Target, the regulatory protein TenI from Eubacteriales: MTIFMCRKICVTNRHLAQGDFLCQIEKVVATKPAALILREKDLSEEAYERLAIKVMAICRAENVPCYFNGRPELAVKLGAQGIQLPLQIAQALDCRARSELPCLGISVHSQAEAVCAQNLGASYIIYGHVFATDCKKGVPPRGLEALQIVCRSVGIPVFAIGGICKKNAWQCIDAGAYGVCMMSEYMELK

Starting design, a 63-residue minibinder: QDIFSPFGYPLSRRSGFSPEELLEVLRAFVSEDAAIGFTEEEREEVKEKIRKSVARRFGVSSL

Modelled complex:
Amino acid sequence: MTIFMCRKICVTNRHLAQGDFLCQIEKVVATKPAALILREKDLSEEAYERLAIKVMAICRAENVPCYFNGRPELAVKLGAQGIQLPLQIAQALDCRARSELPCLGISVHSQAEAVCAQNLGASYIIYGHVFATDCKKGVPPRGLEALQIVCRSVGIPVFAIGGICKKNAWQCIDAGAYGVCMMSEYMELK
Amino acid sequence: QDIFSPFGYPLSRRSGFSPEELLEVLRAFVSEDAAIGFTEEEREEVKEKIRKSVARRFGVSSL
């Protein structure tokens, strides 16, 4: 049986966008990623909300799910289709707050954190960074062997992140990842 | 819509693939319908890297 599924997630960074950010988002969603995570960590709550309303409309037009990075109250308020949280933030929420969240993804950096995220009820995890990346200079990448161990340790989908591009993404799938997250490949897409 | 639905074939399965199955699963990432920003040359280069990797893992020369 052949599985023909593209499990590529766009993680935004407006500072890397080629040209106008919203125009770049339009280009990205036309490629039909599995989801778009609106990261933009440096925005105020108010600026993020204004941007999110526009990005959600662009995503909806192409049937691409729009996920928020953090901001659980805003994600619920605006009806985001999912949310990505750091593990420590997810742990700090009580069970009721966590149950109100849309599709919950948790960011993890080790096998132990991945198991913890699964036990918290995550729908998926994002594990990184797998390859060398300029964003984490001086921090050694975790590598494909560590990714494989994580993938074997949990029963929920694992998405790999960090230094992933169109030419190396297949190695993450080979290691057992369900999919990959890419930032610069999408933000610099022509 | 839940993009992580369990209805899809689990790509986390790494053992039990035949060489042909693994090749097909990995090459799906560079297929025309799923590719992001590939030129035809880039796509073929990656497909060949995948073929060589799978062939080496299984000790075969005829993939």

The site combines a helical patch of the target (A169, W170, I173, D174), the neighbouring K166 and K167, and residues near its N terminus. In the starting design, binder helix 1 sets L26 and F29 against the patch and I36 against target K166 and Y186. Helix 2 covers target W170 with I50 and S53, while its R57 pairs with target D174.

All structures and binding effects here are inferred by computation, not observed. Changes always refer to the binder.

## Design 1: F4H and V25Y

The binder is altered by F4H and V25Y, and its predicted grip on the target tightens. V25 has no stable contact, whereas Y25 reaches target F4 and I173 in a shifted pose. Covering these hydrophobic side chains with a large ring plausibly helps. Binder position 4, in the N-terminal loop, goes from no stable contact to grazing target S123. Both changes are carried forward, their contributions unseparated.

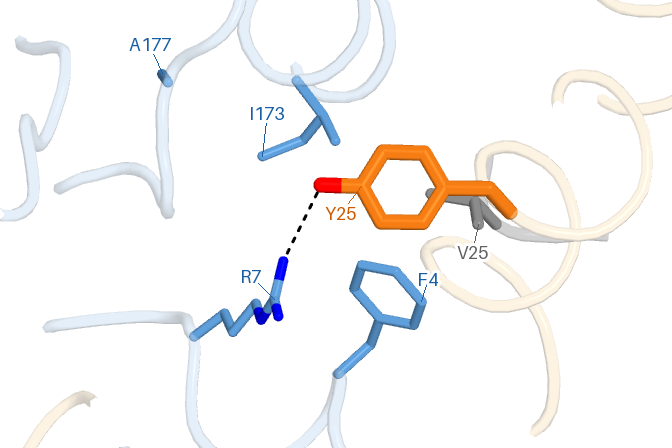
V25Y beside target F4, R7 and I173, with the old side chain gray, the new one orange and target residues blue. Throughout, dashed lines are the polar contacts of just the one model drawn; some don't hold up in repeat predictions, and the text doesn't count them.

## Design 2: Y25N and A28I

Predicted binding strength for the Y25N/A28I variant is far lower than for the best design so far, and no reliable pose emerges. Both helix 1 residues previously touch target F4, and Y25 also covers I173. The short, polar asparagine probably cannot replace the ring, and the branched isoleucine may fit poorly. Neither is kept.

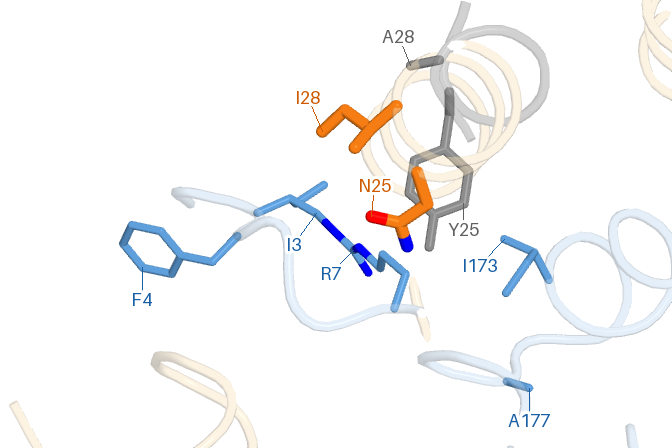
Y25N and A28I near target F4, R7 and I173.

## Design 3: R14H and I50V

For variant R14H/I50V, computed affinity is similar to that of the best design so far. Loop residue R14 has no stable contact in that design, while H14 rests on target D174 and hydrogen-bonds to its backbone. V50, like I50, lies against target W170. Binder F29 loses a backbone hydrogen bond to target K8, so gains and losses may cancel. The pair is not adopted.

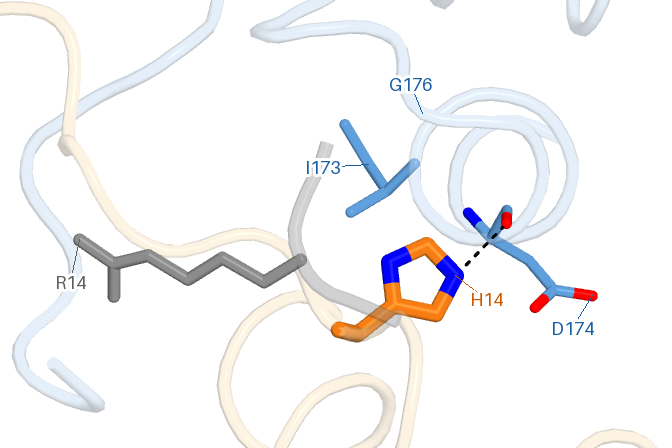
R14H near target I173, D174 and G176, with the old binder overlaid on the new pose.

## Design 4: F7V and S53L

The changes F7V and S53L loosen the predicted grip greatly, leaving no dependable pose. Beforehand, loop residue F7 lies among target I9, Y67, Y124, F159 and Y178, and S53 in helix 2 sits against W170. Valine would fill less of the aromatic-rich pocket, and leucine may crowd the tryptophan, but either explanation is conjecture. Both are dropped.

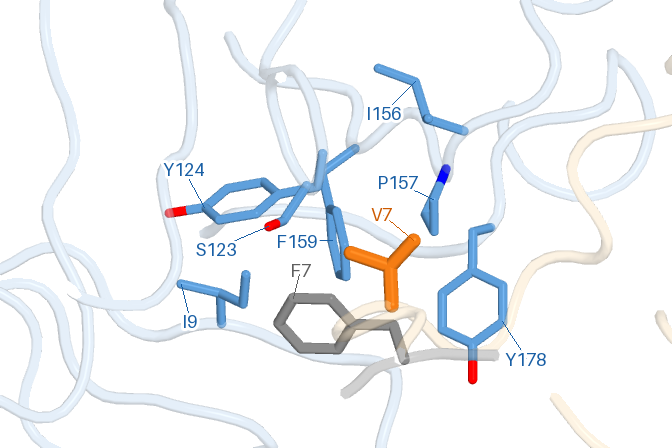
F7V among target I9, Y124, F159 and Y178, with the variant placed on the earlier pose.

## Design 5: R14H and D33L

Binding of the R14H/D33L variant is predicted to be far stronger than for the best design so far. H14 again supplies the backbone hydrogen bond to target D174 that R14 lacks. In helix 1, D33 has no stable partner, whereas L33 lies against target K166, whose long aliphatic stem can suit a leucine.

The pose shifts: binder F29 trades target K8 for R7, I36 gains T31, and F38 replaces V46 against K167. Since R14H gives no net gain in design 3, D33L is the likelier contributor, although it is not tested alone. Both are carried forward.

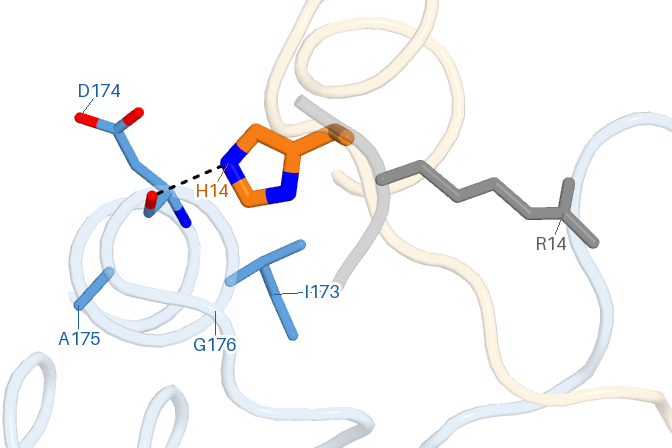
R14H beside target I173, D174 and G176, with the old binder overlaid on the new pose.

## Design 6: I36F and I50V

With I36F and I50V, computed affinity falls far below that of the best design so far. I36, at the end of helix 1, nestles among target T31, K166, M182 and Y186. F36 retains only K166 and picks up target F4, suggesting that the ring does not fit the same recess. V50 still touches target W170, but the pose moves and H14 loses its hydrogen bond. Neither change is retained.

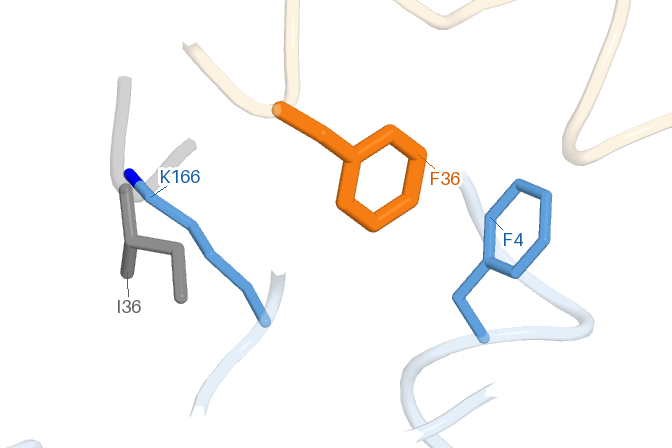
I36F near target F4 and K166, with the old binder overlaid on the new pose.

## Design 7: R13K and I36F

The binder is altered by R13K and I36F, and its modelled grip is much weakened. Loop residue R13 only brushes target V154 and G155, and K13 has no stable contact. F36 again gives up target T31, M182 and Y186, keeping K166. In the shifted pose, binder P6 and L11 also lose contacts. The pair is discarded.

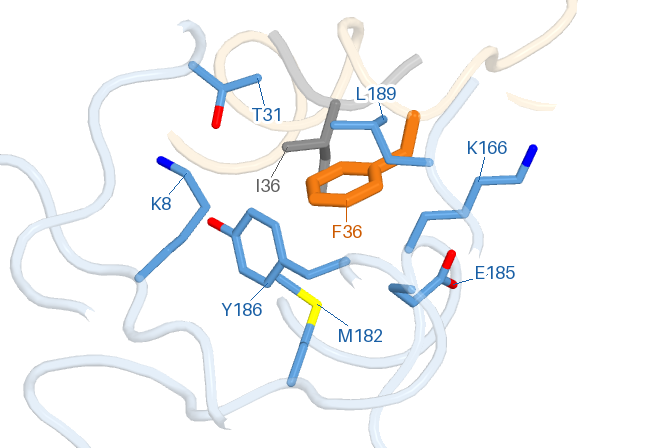
I36F with target T31, K166, M182 and Y186.

## Design 8: I36F and E40D

Predicted binding strength for the I36F/E40D variant is far below that of the best design so far. Neither acid at position 40, in helix 2, engages the target, and F36 again holds only K166. The pose shifts, and binder E42 gains a salt bridge to target K167 while H14 leaves D174. The same outcome with different partner changes points to I36F as the likely cause. Neither is kept.

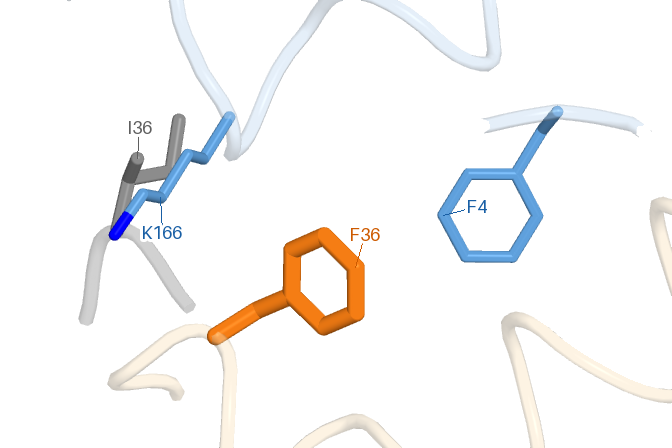
I36F beside target F4 and K166, with the old binder overlaid on the new pose.

## Design 9: H4S and L33V

For variant H4S/L33V, computed affinity is far lower than for the best design so far. Neither H4 nor S4 has a stable contact. V33 keeps the contact that L33 makes with target K166 and adds K8, while binder E32 gains contacts with R7 and K8. Valine suits a helix less well than leucine, but the contacts themselves do not explain the loss. Both are dropped.

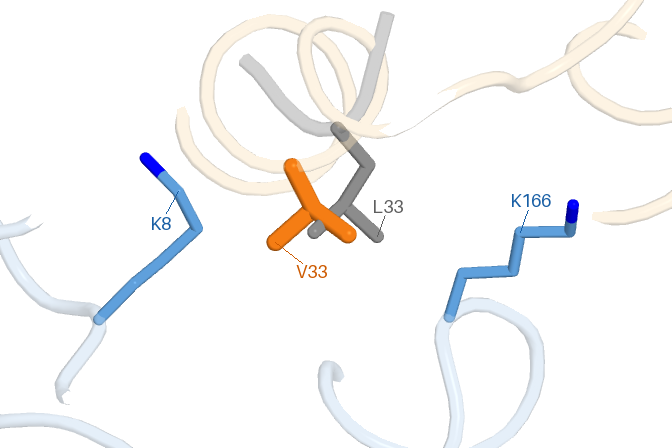
L33V with target K8 and K166.

## Design 10: H4F and I50V

The changes H4F and I50V sharply loosen the predicted grip. The restored phenylalanine, like H4, has no stable contact, and V50 stays on target W170 as I50 does. Yet the pose shifts, and binder P6, L11 and H14 lose interactions with target S123, I156 and D174. I50V is tolerated in design 3, so position 4 may influence the loop indirectly, though this remains uncertain. The pair is not adopted.

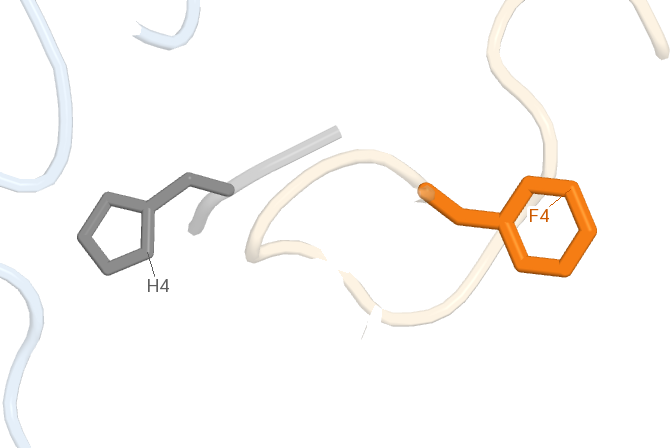
H4F, with the old binder overlaid on the new pose and no target residue near enough to draw.

## Design 11: L26K and A35H

Binding of the L26K/A35H variant is predicted to be far weaker than for the best design so far. L26 in helix 1 covers target W170, I173 and D174. K26 forms a salt bridge with D174 and keeps I173 but leaves W170, and H14 loses its hydrogen bond. An exposed ion pair probably compensates poorly for lost hydrophobic packing. H35, like A35, only skims target T31. Neither is retained.

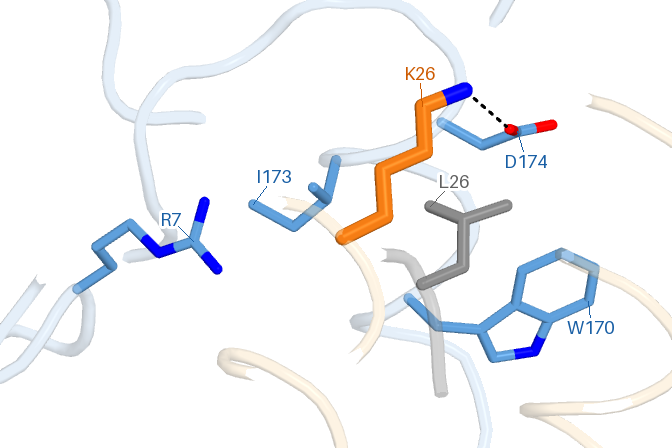
L26K with target W170, I173 and D174.

## Design 12: F7E and L33D

With F7E and L33D, computed affinity is lower than for the best design so far. F7 lies among target I9, A34, Y124 and F159, and L33 against K166. In the shifted pose, neither acid makes a stable contact. Charged groups are costly to bury, which may explain this, and D33 forms no salt bridge despite the nearby lysine. Both are discarded.

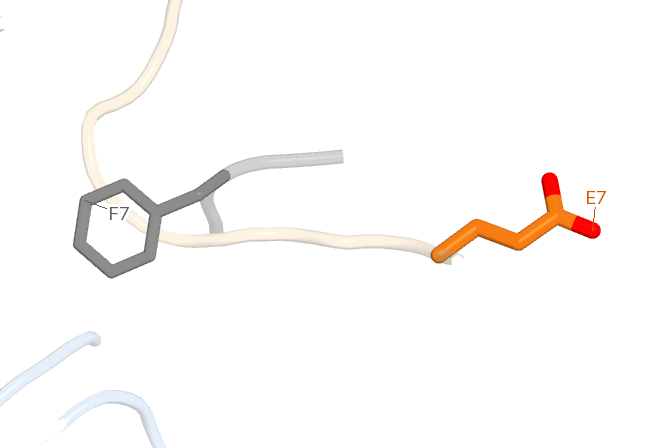
F7E, with the old binder overlaid on the new pose and no target residue within drawing range.

## Design 13: I36D and V46Y

The binder is altered by I36D and V46Y. Its predicted grip is greatly loosened, and no trustworthy pose results. Aspartate puts a charge where I36 meets target T31, K166, M182 and Y186, a largely nonpolar setting. Tyrosine adds bulk where V46 of helix 2 meets target W170. Either could be disruptive, and neither is kept.

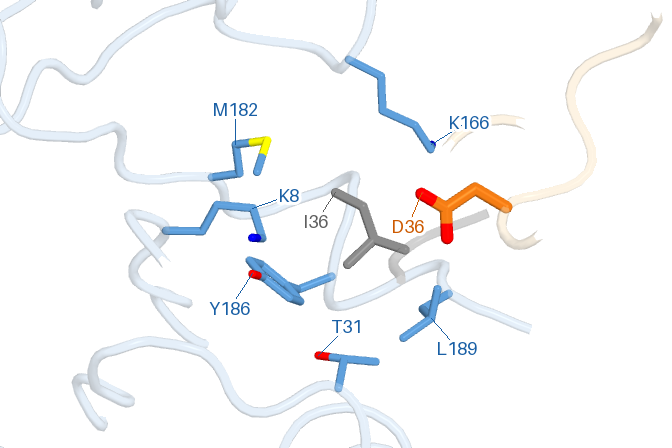
I36D among target T31, K166, M182 and Y186, with the variant placed on the earlier pose.

## Design 14: F7L and A28R

Predicted binding strength for the F7L/A28R variant is about level with the best design so far. L7 loses the contacts of F7 with target I9, A34, Y124 and F159, and R28 loses that of A28 with target F4. The pose shifts, also loosening binder P6 and L11. The contacts do not explain the tolerance, but it suggests that neither F7 nor A28 is indispensable. The pair is not carried forward.

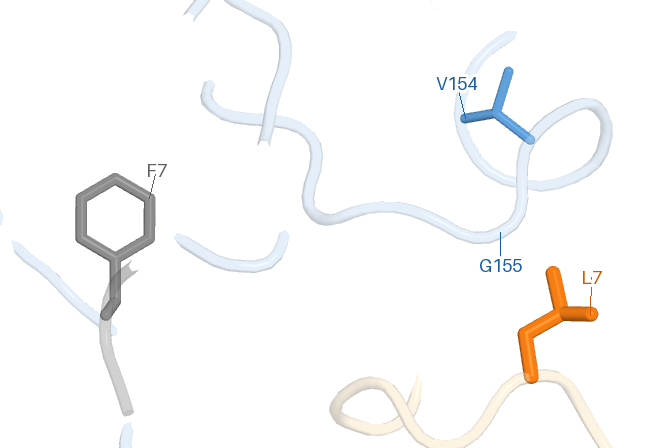
F7L near target V154 and G155, with the old binder overlaid on the new pose.

## Design 15: I3V and S53I

For variant I3V/S53I, computed affinity is far below that of the best design so far. Binder I3 grazes target G155, a contact V3 lacks. S53 just reaches target W170, whereas I53 presses on W170 and D174. The pose shifts, and binder L11 leaves target I156 and Y178. Together with design 4, this hints that bulk at position 53 displaces the binder. Both changes are dropped.

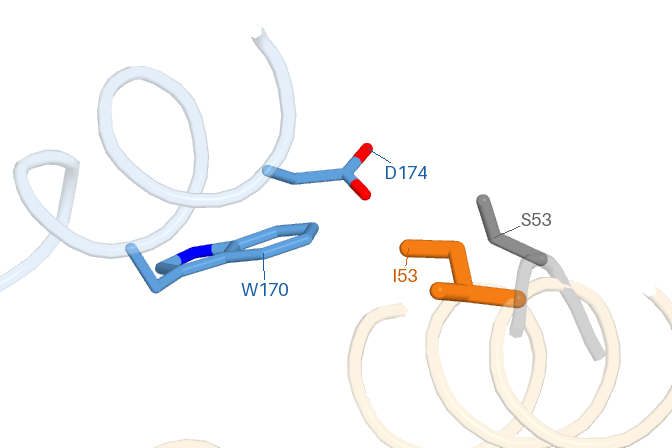
S53I against target W170 and D174, with the old binder overlaid on the new pose.

## Final design and site preferences

Design 5 is the best overall, combining F4H, R14H, V25Y and D33L. It has a confidently modelled interface and far stronger predicted binding than the start.

Final sequence: QDIHSPFGYPLSRHSGFSPEELLEYLRAFVSELAAIGFTEEEREEVKEKIRKSVARRFGVSSL

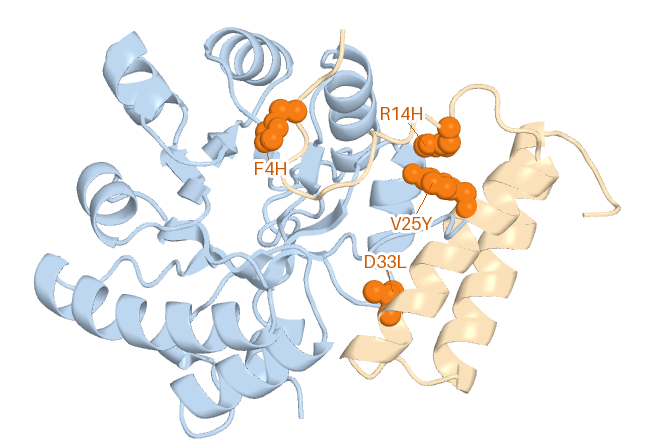
The final complex, with the target pale blue, the binder pale orange and side chains that differ from the start as orange spheres.

The predictions favor hydrophobic coverage of target W170 and I173, shared among binder Y25, L26, F29, V46 and I50. Y25 also hydrogen-bonds to target R7 in the final model. Around target K166, they favor leucine at binder position 33 and isoleucine at 36, which also reaches T31, M182 and Y186. Target D174 takes polar partners: a backbone hydrogen bond from H14 and a salt bridge from R57.

In the binder's N-terminal loop, P6, F7, Y9 and L11 add nonpolar packing, although F7 appears replaceable. Histidine is favored at position 4 for reasons the contacts leave unclear.

The predictions weigh most consistently against phenylalanine at position 36. More tentatively, since every change is paired, they disfavor charges at 26, 33 or 36, asparagine at 25 and bulky aliphatic residues at 53.